The target was a P-II family nitrogen regulator from Eubacteriales.

Target sequence: MELSRIEIITNNSKIEALKNAMGKYGITGMTVSQVLGCGVQFGTQEYEVEQKKEPTLLPKDLVMLVLPTKDVPAFLKFVQEELYTGHIGDGKIFVSAVTNAIRVRTGEDGLDALCQN

Starting nanobody, numbered sequentially: QVQLQESGGGLVQAGGSLRLSCAASGRTSSTHAMGWFRQAPGKEREFVATILLNIDFTYYTDSVKGRFTISRDNAKNTVYLQMNSLKPDDTAVYYCAASGRKIPFISLERWYDYWGQGTQVTVSS

Backbone model:
Amino acid sequence: MELSRIEIITNNSKIEALKNAMGKYGITGMTVSQVLGCGVQFGTQEYEVEQKKEPTLLPKDLVMLVLPTKDVPAFLKFVQEELYTGHIGDGKIFVSAVTNAIRVRTGEDGLDALCQN
Amino acid sequence: QVQLQESGGGLVQAGGSLRLSCAASGRTSSTHAMGWFRQAPGKEREFVATILLNIDFTYYTDSVKGRFTISRDNAKNTVYLQMNSLKPDDTAVYYCAASGRKIPFISLERWYDYWGQGTQVTVSS
């Protein structure tokens, strides 16, 4: 079974709502990291004189989880709907291939490594 | 623990409509998701649509988007699949499925614990 990693970068003001919504969806295997990031800010009002202004690192939350690839479209629809109502603006979602997952305690791999207990 | 009974299948001409029903009985209070799968002759069973009962989130396979609608009646523990603009390719045995646990993988049949017997839908040209 093919696996995909999902990475969601969003503002820290939205993380509790996202976490709660994902729990209701059925996702319990996720990792949240607090990070600093800067975005490309095309069209800022400060571009004229301050084009040399250095990027500002802002607090963001990075949520990571792994899903079967065939289930990714359903998950993305759910997340987009949830974040849209929460003003998703500068949030981003990255999807990448995962060649394998391994549960260290049991040696289970692939999809079986993603199942709780 | 949960028993599922489909109804509403039958023969219909292309372009027509059918509404499938799936009545759940037993310990239905623990049901997280209910959905529909179908199996055409000589093919593997495929996902059609599902609804997450706690949040009313719905998802459809691409081939039925805009034509099929999944809905529910909480009072009757029943899920419906309204099938409009039916095509001969929709001919299959349609199975109702339910999960008694939260599942992170709503389009994968292995995570649905309970299954109905199936109802035949035949779409003639």

All structures and outcomes here were computed from models of the interface, not measured.

## Variant 1

S107R and L108Y altered the binder's CDR3, where Ser107 hydrogen-bonded to target Asp71 and Leu108 lay against target Pro68, Lys70 and Leu111. The variant was predicted to bind far worse. No reliable pose emerged, possibly because of the added bulk, so the starting design remained the running best.

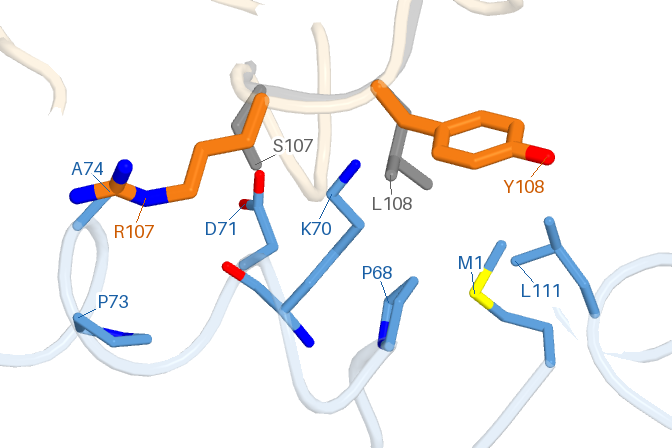
S107R and L108Y overlaid on the earlier pose, with old side chains gray, new ones orange, and target residues including Pro68 and Asp71 blue. The close-ups each come from a single predicted structure, whose polar contacts are dashed; the text counts only contacts that most of the models share.

## Variant 2

L52I replaced a CDR2 leucine resting on target Tyr25, and I103T a CDR3 isoleucine grazing Tyr25 and Gly26. The pair was predicted to boost binding and became the running best. Ile52 kept its Tyr25 contact, while Thr103 brushed target Gly26, Thr28 and Gln116. A polar side chain may have suited that edge, though neither replacement was tested alone.

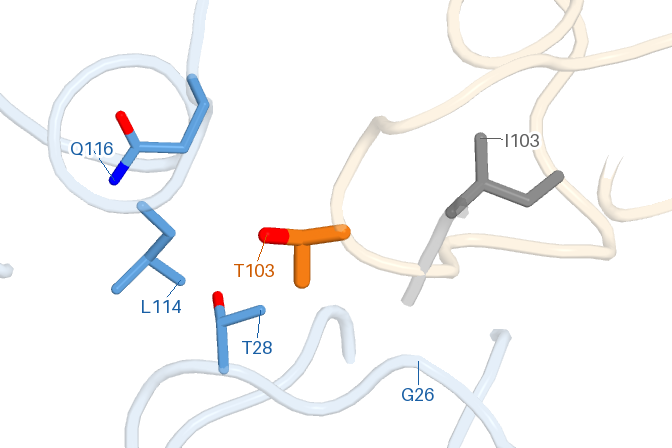
I103T near target Gly26, Thr28 and Gln116.

## Variant 3

N54E, L108W and W111E came together. In the running best, Asn54 and Trp111 had no consistent target contact, while Leu108 touched target Met1, Pro68 and Lys70. This variant was predicted to bind better, and all three were carried forward.

Glu54 settled against target Lys24, a plausible charge match. Trp108 added contacts with target Leu111 and Asp71, including a hydrogen bond to the latter, while the binder's Glu111 stayed clear. No single replacement could be credited.

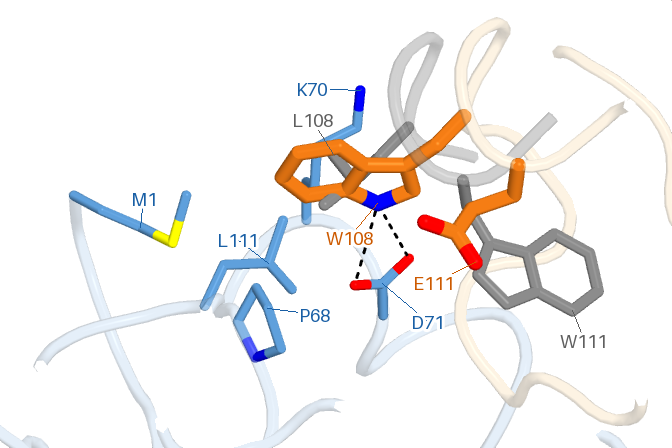
L108W and W111E with target Met1, Pro68, Lys70, Asp71 and Leu111.

## Variant 4

G100T added a side chain at a CDR3 position with no lasting target contact. Predicted binding was essentially unchanged, and Gly100 stayed. The threonine did not engage the target either.

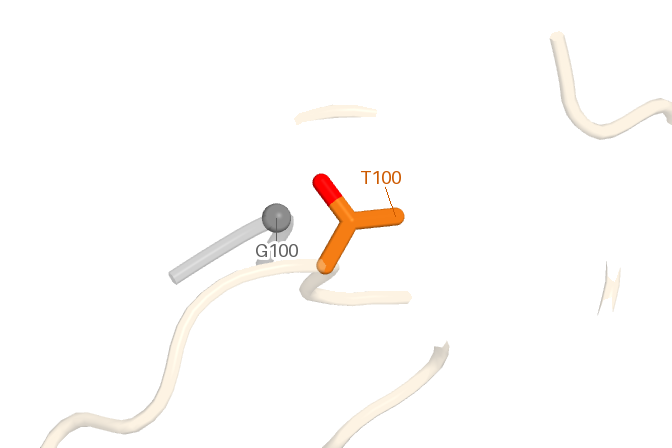
G100T, with no target residue close enough to draw.

## Variant 5

P104L replaced the CDR3 proline nestled against target Tyr25, Gly26, Ile27 and Leu67. It was predicted to diminish binding sharply and was dropped. The complex had no dependable pose. Proline restricts the backbone, so its ring probably shaped the loop as well as fitting this patch.

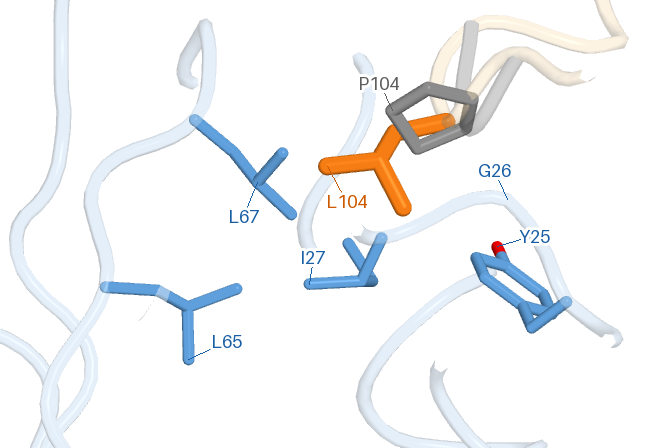
P104L overlaid on the earlier pose, beside target Tyr25, Gly26, Ile27 and Leu67.

## Variant 6

E54W and F105H changed the binder's Glu54, next to target Lys24, and Phe105, which covered target Pro68, Asp71, Leu111 and Cys115. Predicted to bind much worse, the variant was discarded. Its pose was uncertain, but polar histidine may have been a poor partner for that largely hydrophobic surface.

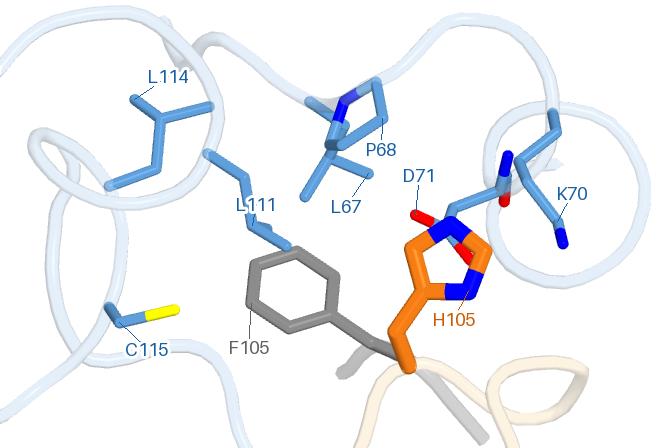
F105H overlaid on the earlier pose, near target Pro68, Leu111 and Cys115.

## Variant 7

I52L, T103L and F105A involved the binder's Ile52 on target Tyr25, Thr103 skimming Tyr25 and Gly26, and Phe105 on the patch around target Pro68. The set was predicted to diminish binding greatly and was not kept.

Both leucines made the same contacts as their predecessors, but Ala105 could not reach target Leu111 or Cys115. Binder Pro104 also lost target Tyr25 and Gly26. Removing the phenyl ring was the likeliest cause.

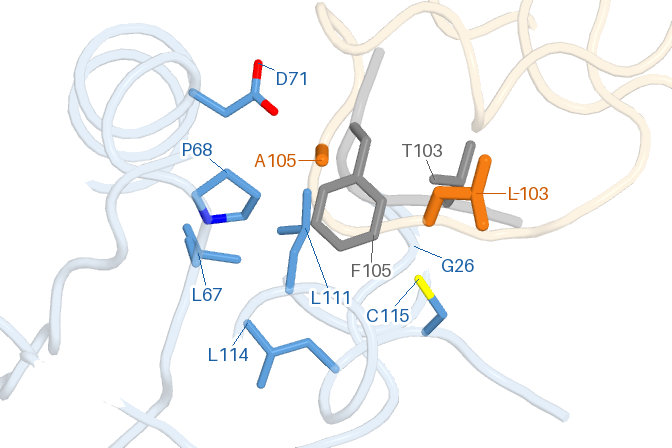
F105A and T103L near target Gly26, Pro68 and Leu111.

## Variant 8

Y59M replaced a CDR2 tyrosine lying on target Pro73 and Ala74. The variant was predicted to bind worse, so Tyr59 stayed. Methionine held only Ala74, suggesting that the broad ring was needed to cover Pro73.

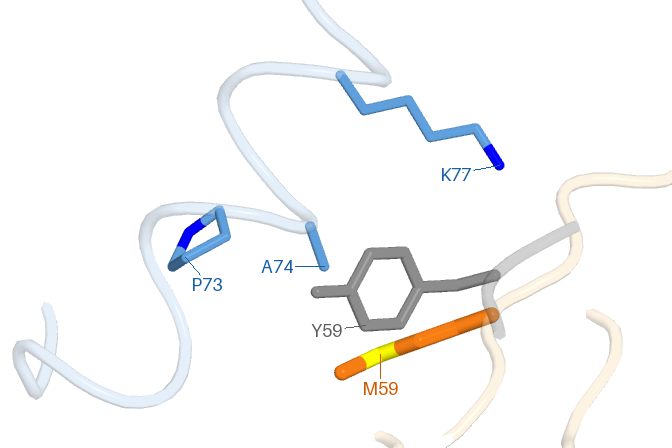
Y59M beside target Pro73, Ala74 and Lys77.

## Variant 9

I52V, F57T and Y59V shrank three CDR2 side chains. Ile52 had touched target Tyr25, Phe57 had spanned Tyr25, Lys77 and Phe78, and Tyr59 had covered Pro73 and Ala74. The trio was predicted to bind far worse and was set aside.

Val52 and Thr57 made only glancing contacts, Val59 missed Pro73, and binder Thr58 lost its backbone hydrogen bond to target Lys77. The shorter side chains apparently left this helical face poorly covered.

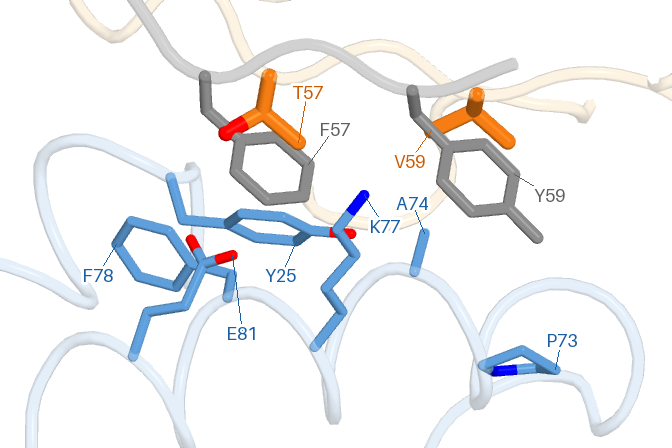
F57T and Y59V facing target Tyr25, Pro73, Ala74, Lys77 and Phe78.

## Variant 10

W108L restored the original leucine in place of a tryptophan that contacted target Met1, Pro68, Lys70, Asp71 and Leu111. Binding was predicted to be about the same, and the running best kept Trp108. Leucine gave up Asp71 and Leu111, though other binder residues gained contacts. The tryptophan alone therefore seemed unlikely to explain the gain in variant 3.

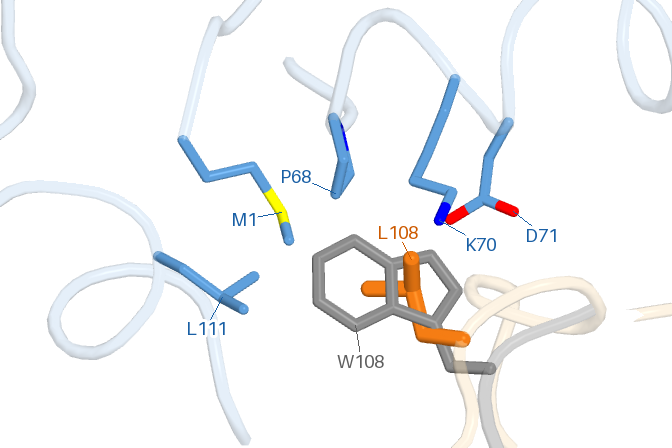
W108L among target Met1, Pro68, Lys70, Asp71 and Leu111.

## Variant 11

H32F replaced a CDR1 histidine hydrogen-bonded to the backbone of target Tyr25, while R110G removed a CDR3 arginine that only brushed target Leu111. The prediction showed little change in binding, and neither was adopted. Phe32 leaned on Tyr25, Gly110 had no stable contact, and binder Glu54 formed a salt bridge with target Lys24. The gains may have offset the lost hydrogen bond.

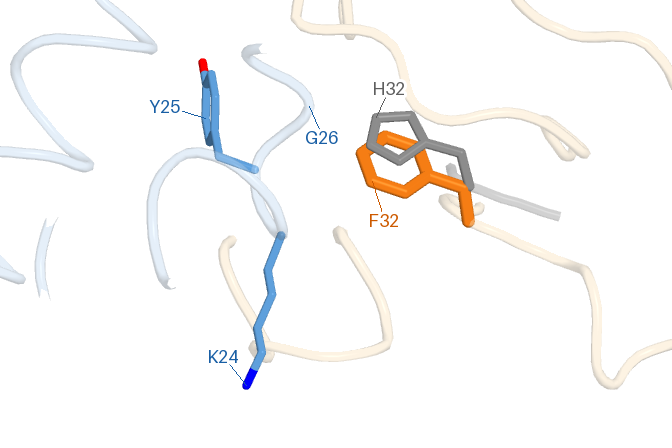
H32F beside target Lys24, Tyr25 and Gly26.

## Variant 12

Y59H, W108Y and R110K altered the binder's Tyr59 on target Pro73 and Ala74, Trp108 around target Pro68 and Asp71, and Arg110 at the fringe of target Leu111. Together they were predicted to diminish binding, leaving the running best unchanged.

Lys110 gained a salt bridge to target Asp112, and Tyr108 kept the packing without the hydrogen bond. His59 lost Pro73, as methionine and valine had, making it the likeliest source of the decline.

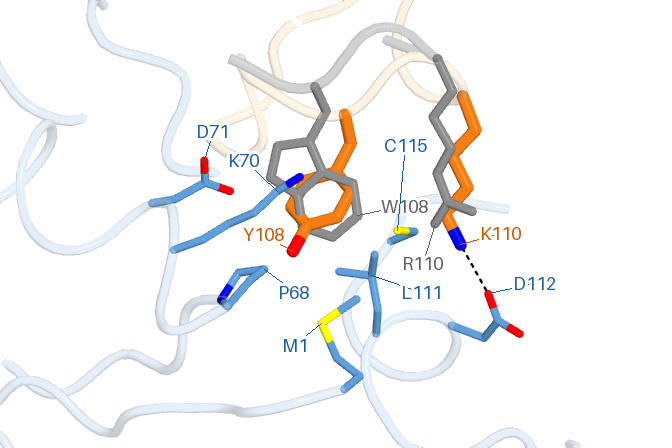
W108Y and R110K near target Pro68, Asp71, Leu111 and Asp112.

## Variant 13

P104Q and F105L changed the CDR3 pair that covered the target from Tyr25 and Ile27 across to Pro68 and Leu111. This variant was predicted to bind much worse and was rejected. No trustworthy pose was found, though losing the proline could have been enough, given variant 5.

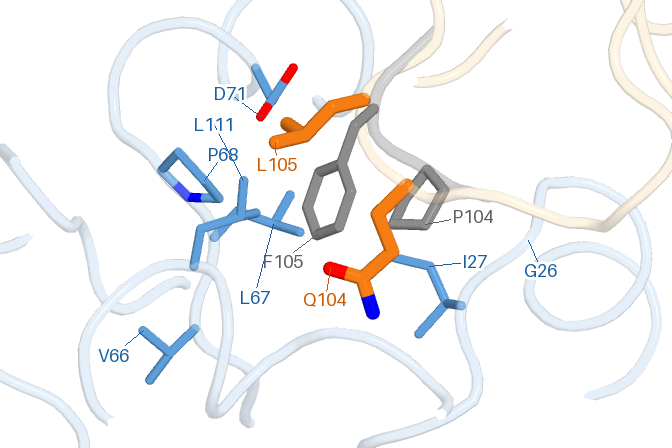
P104Q and F105L overlaid on the earlier pose, near target Ile27, Leu67, Pro68 and Leu111.

## Variant 14

S107T added a methyl group to a CDR3 serine that by then only grazed target Lys70 and Asp71. It was predicted to boost binding and joined the running best. The contacts did not explain why: Thr107 touched the same residues just as lightly, and binder Phe105 lost target Cys115. The branched side chain may have steadied the loop.

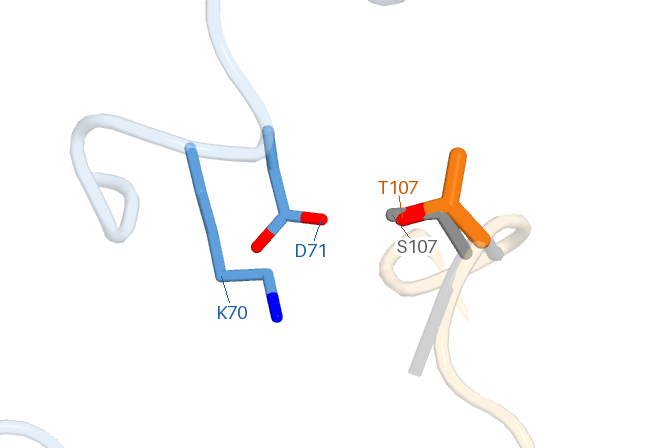
S107T beside target Lys70 and Asp71.

## Variant 15

I55T, F105L and T107Y replaced the binder's Ile55 on target Lys24, Tyr25 and Phe78, Phe105 on target Pro68 and Leu111, and Thr107 near target Asp71. The combination was predicted to bind far worse and went no further. Its pose was unreliable. Shrinking two hydrophobic contacts and enlarging position 107 could each have contributed.

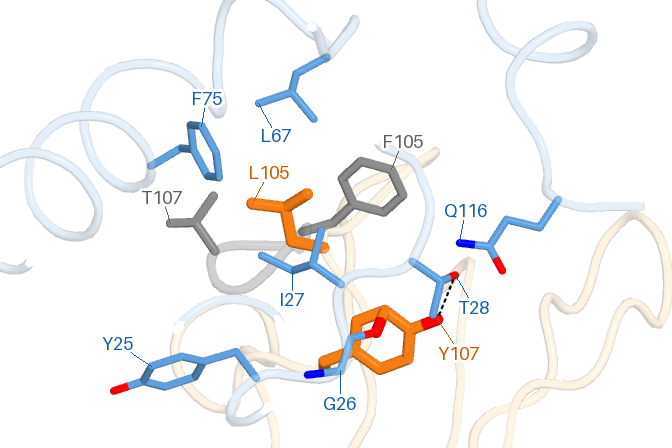
F105L and T107Y with target Tyr25, Ile27, Leu67 and Phe75.

## Variant 16

F57M and F105W replaced two binder phenylalanines, the first on target Tyr25, Lys77, Phe78 and Glu81, the second on Pro68 and Leu111. They were predicted to diminish binding substantially, so both phenylalanines stayed.

Met57 traded Glu81 for Ala74, and Trp105 additionally reached target Asp71, Leu114 and Cys115, while binder Ile106 lost target Tyr25. The wider contact did not account for the result; the larger ring may have displaced the loop.

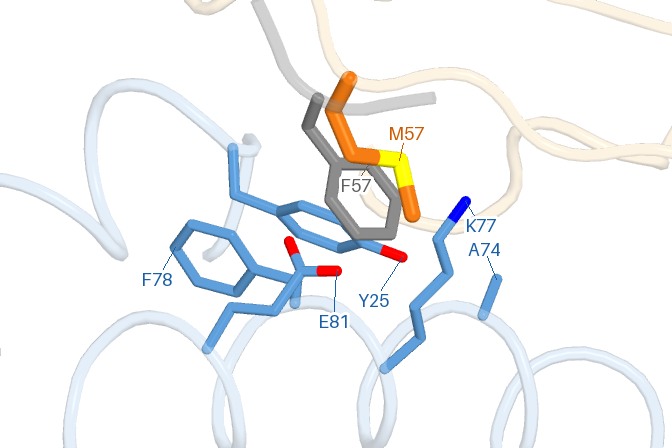
F57M against target Tyr25, Ala74, Lys77, Phe78 and Glu81.

## Variant 17

K102R, P104L and W108L changed the binder's Lys102, lightly touching target Gly23, Lys24 and Gly26, Pro104 on the Tyr25 patch, and Trp108 beside target Pro68. The variant was predicted to bind far worse and was not retained.

Arg102 hydrogen-bonded to the backbone of target Gly23, Leu104 reached target Leu65 and Phe75, and Leu108 lost Asp71. Since P104L had been damaging alone and W108L neutral, proline's shape probably mattered more than the added contacts.

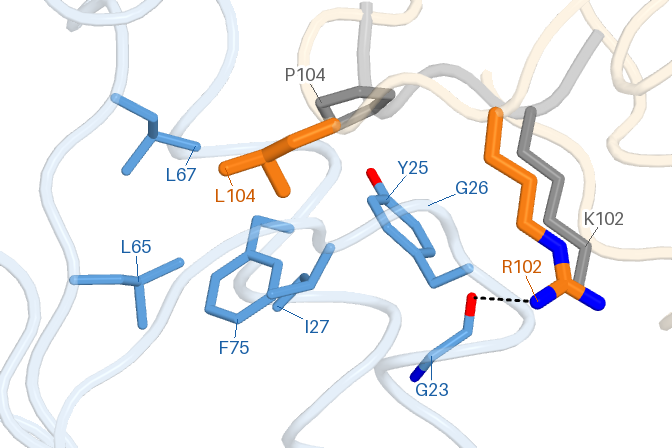
P104L and K102R near target Gly23, Tyr25, Gly26, Leu65 and Phe75.

## Variant 18

T58L, T103S and P104L replaced the binder's Thr58, whose backbone hydrogen-bonded to target Lys77, Thr103 at the edge of target Gly26, and Pro104 on the Tyr25 patch. These were predicted to diminish binding severely and were dropped. No credible pose resulted, and the missing proline was again the main suspect.

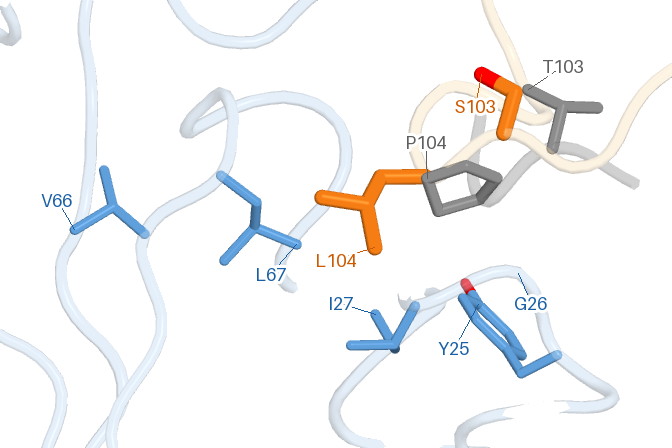
P104L and T103S near target Tyr25, Gly26, Ile27 and Leu67.

## What the predictions favored

The best design was variant 14, carrying L52I, N54E, I103T, S107T, L108W and W111E. It was predicted to bind far better than the start, with a confidently modelled interface.

Final sequence: QVQLQESGGGLVQAGGSLRLSCAASGRTSSTHAMGWFRQAPGKEREFVATIILEIDFTYYTDSVKGRFTISRDNAKNTVYLQMNSLKPDDTAVYYCAASGRKTPFITWEREYDYWGQGTQVTVSS

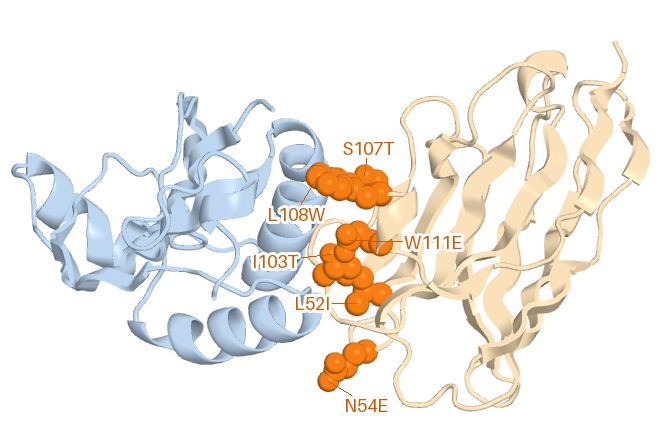
The final complex, with the target pale blue, the binder pale orange and the side chains changed from the start as orange spheres.

The predictions favored hydrophobic cover around target Tyr25 and Phe78, supplied by the binder's Ile52, Ile55, Phe57 and Ile106, with His32 bonding to the Tyr25 backbone. They also favored binder Tyr59 over target Pro73 and Ala74, and were compatible with an acidic residue at binder position 54, beside target Lys24.

In CDR3, the models preferred rigid Pro104 against target Tyr25, Gly26, Ile27 and Leu67, followed by Phe105 on target Pro68 and Leu111. Every variant that changed either was predicted to bind far worse, although Phe105 was never changed alone. Binder position 107 did best with a small threonine, and 108 accepted leucine or tryptophan.

The changes to avoid, on these predictions, were replacing that proline and phenylalanine pair, shrinking the CDR2 side chains over the target's helices, and probably adding bulk at binder position 107.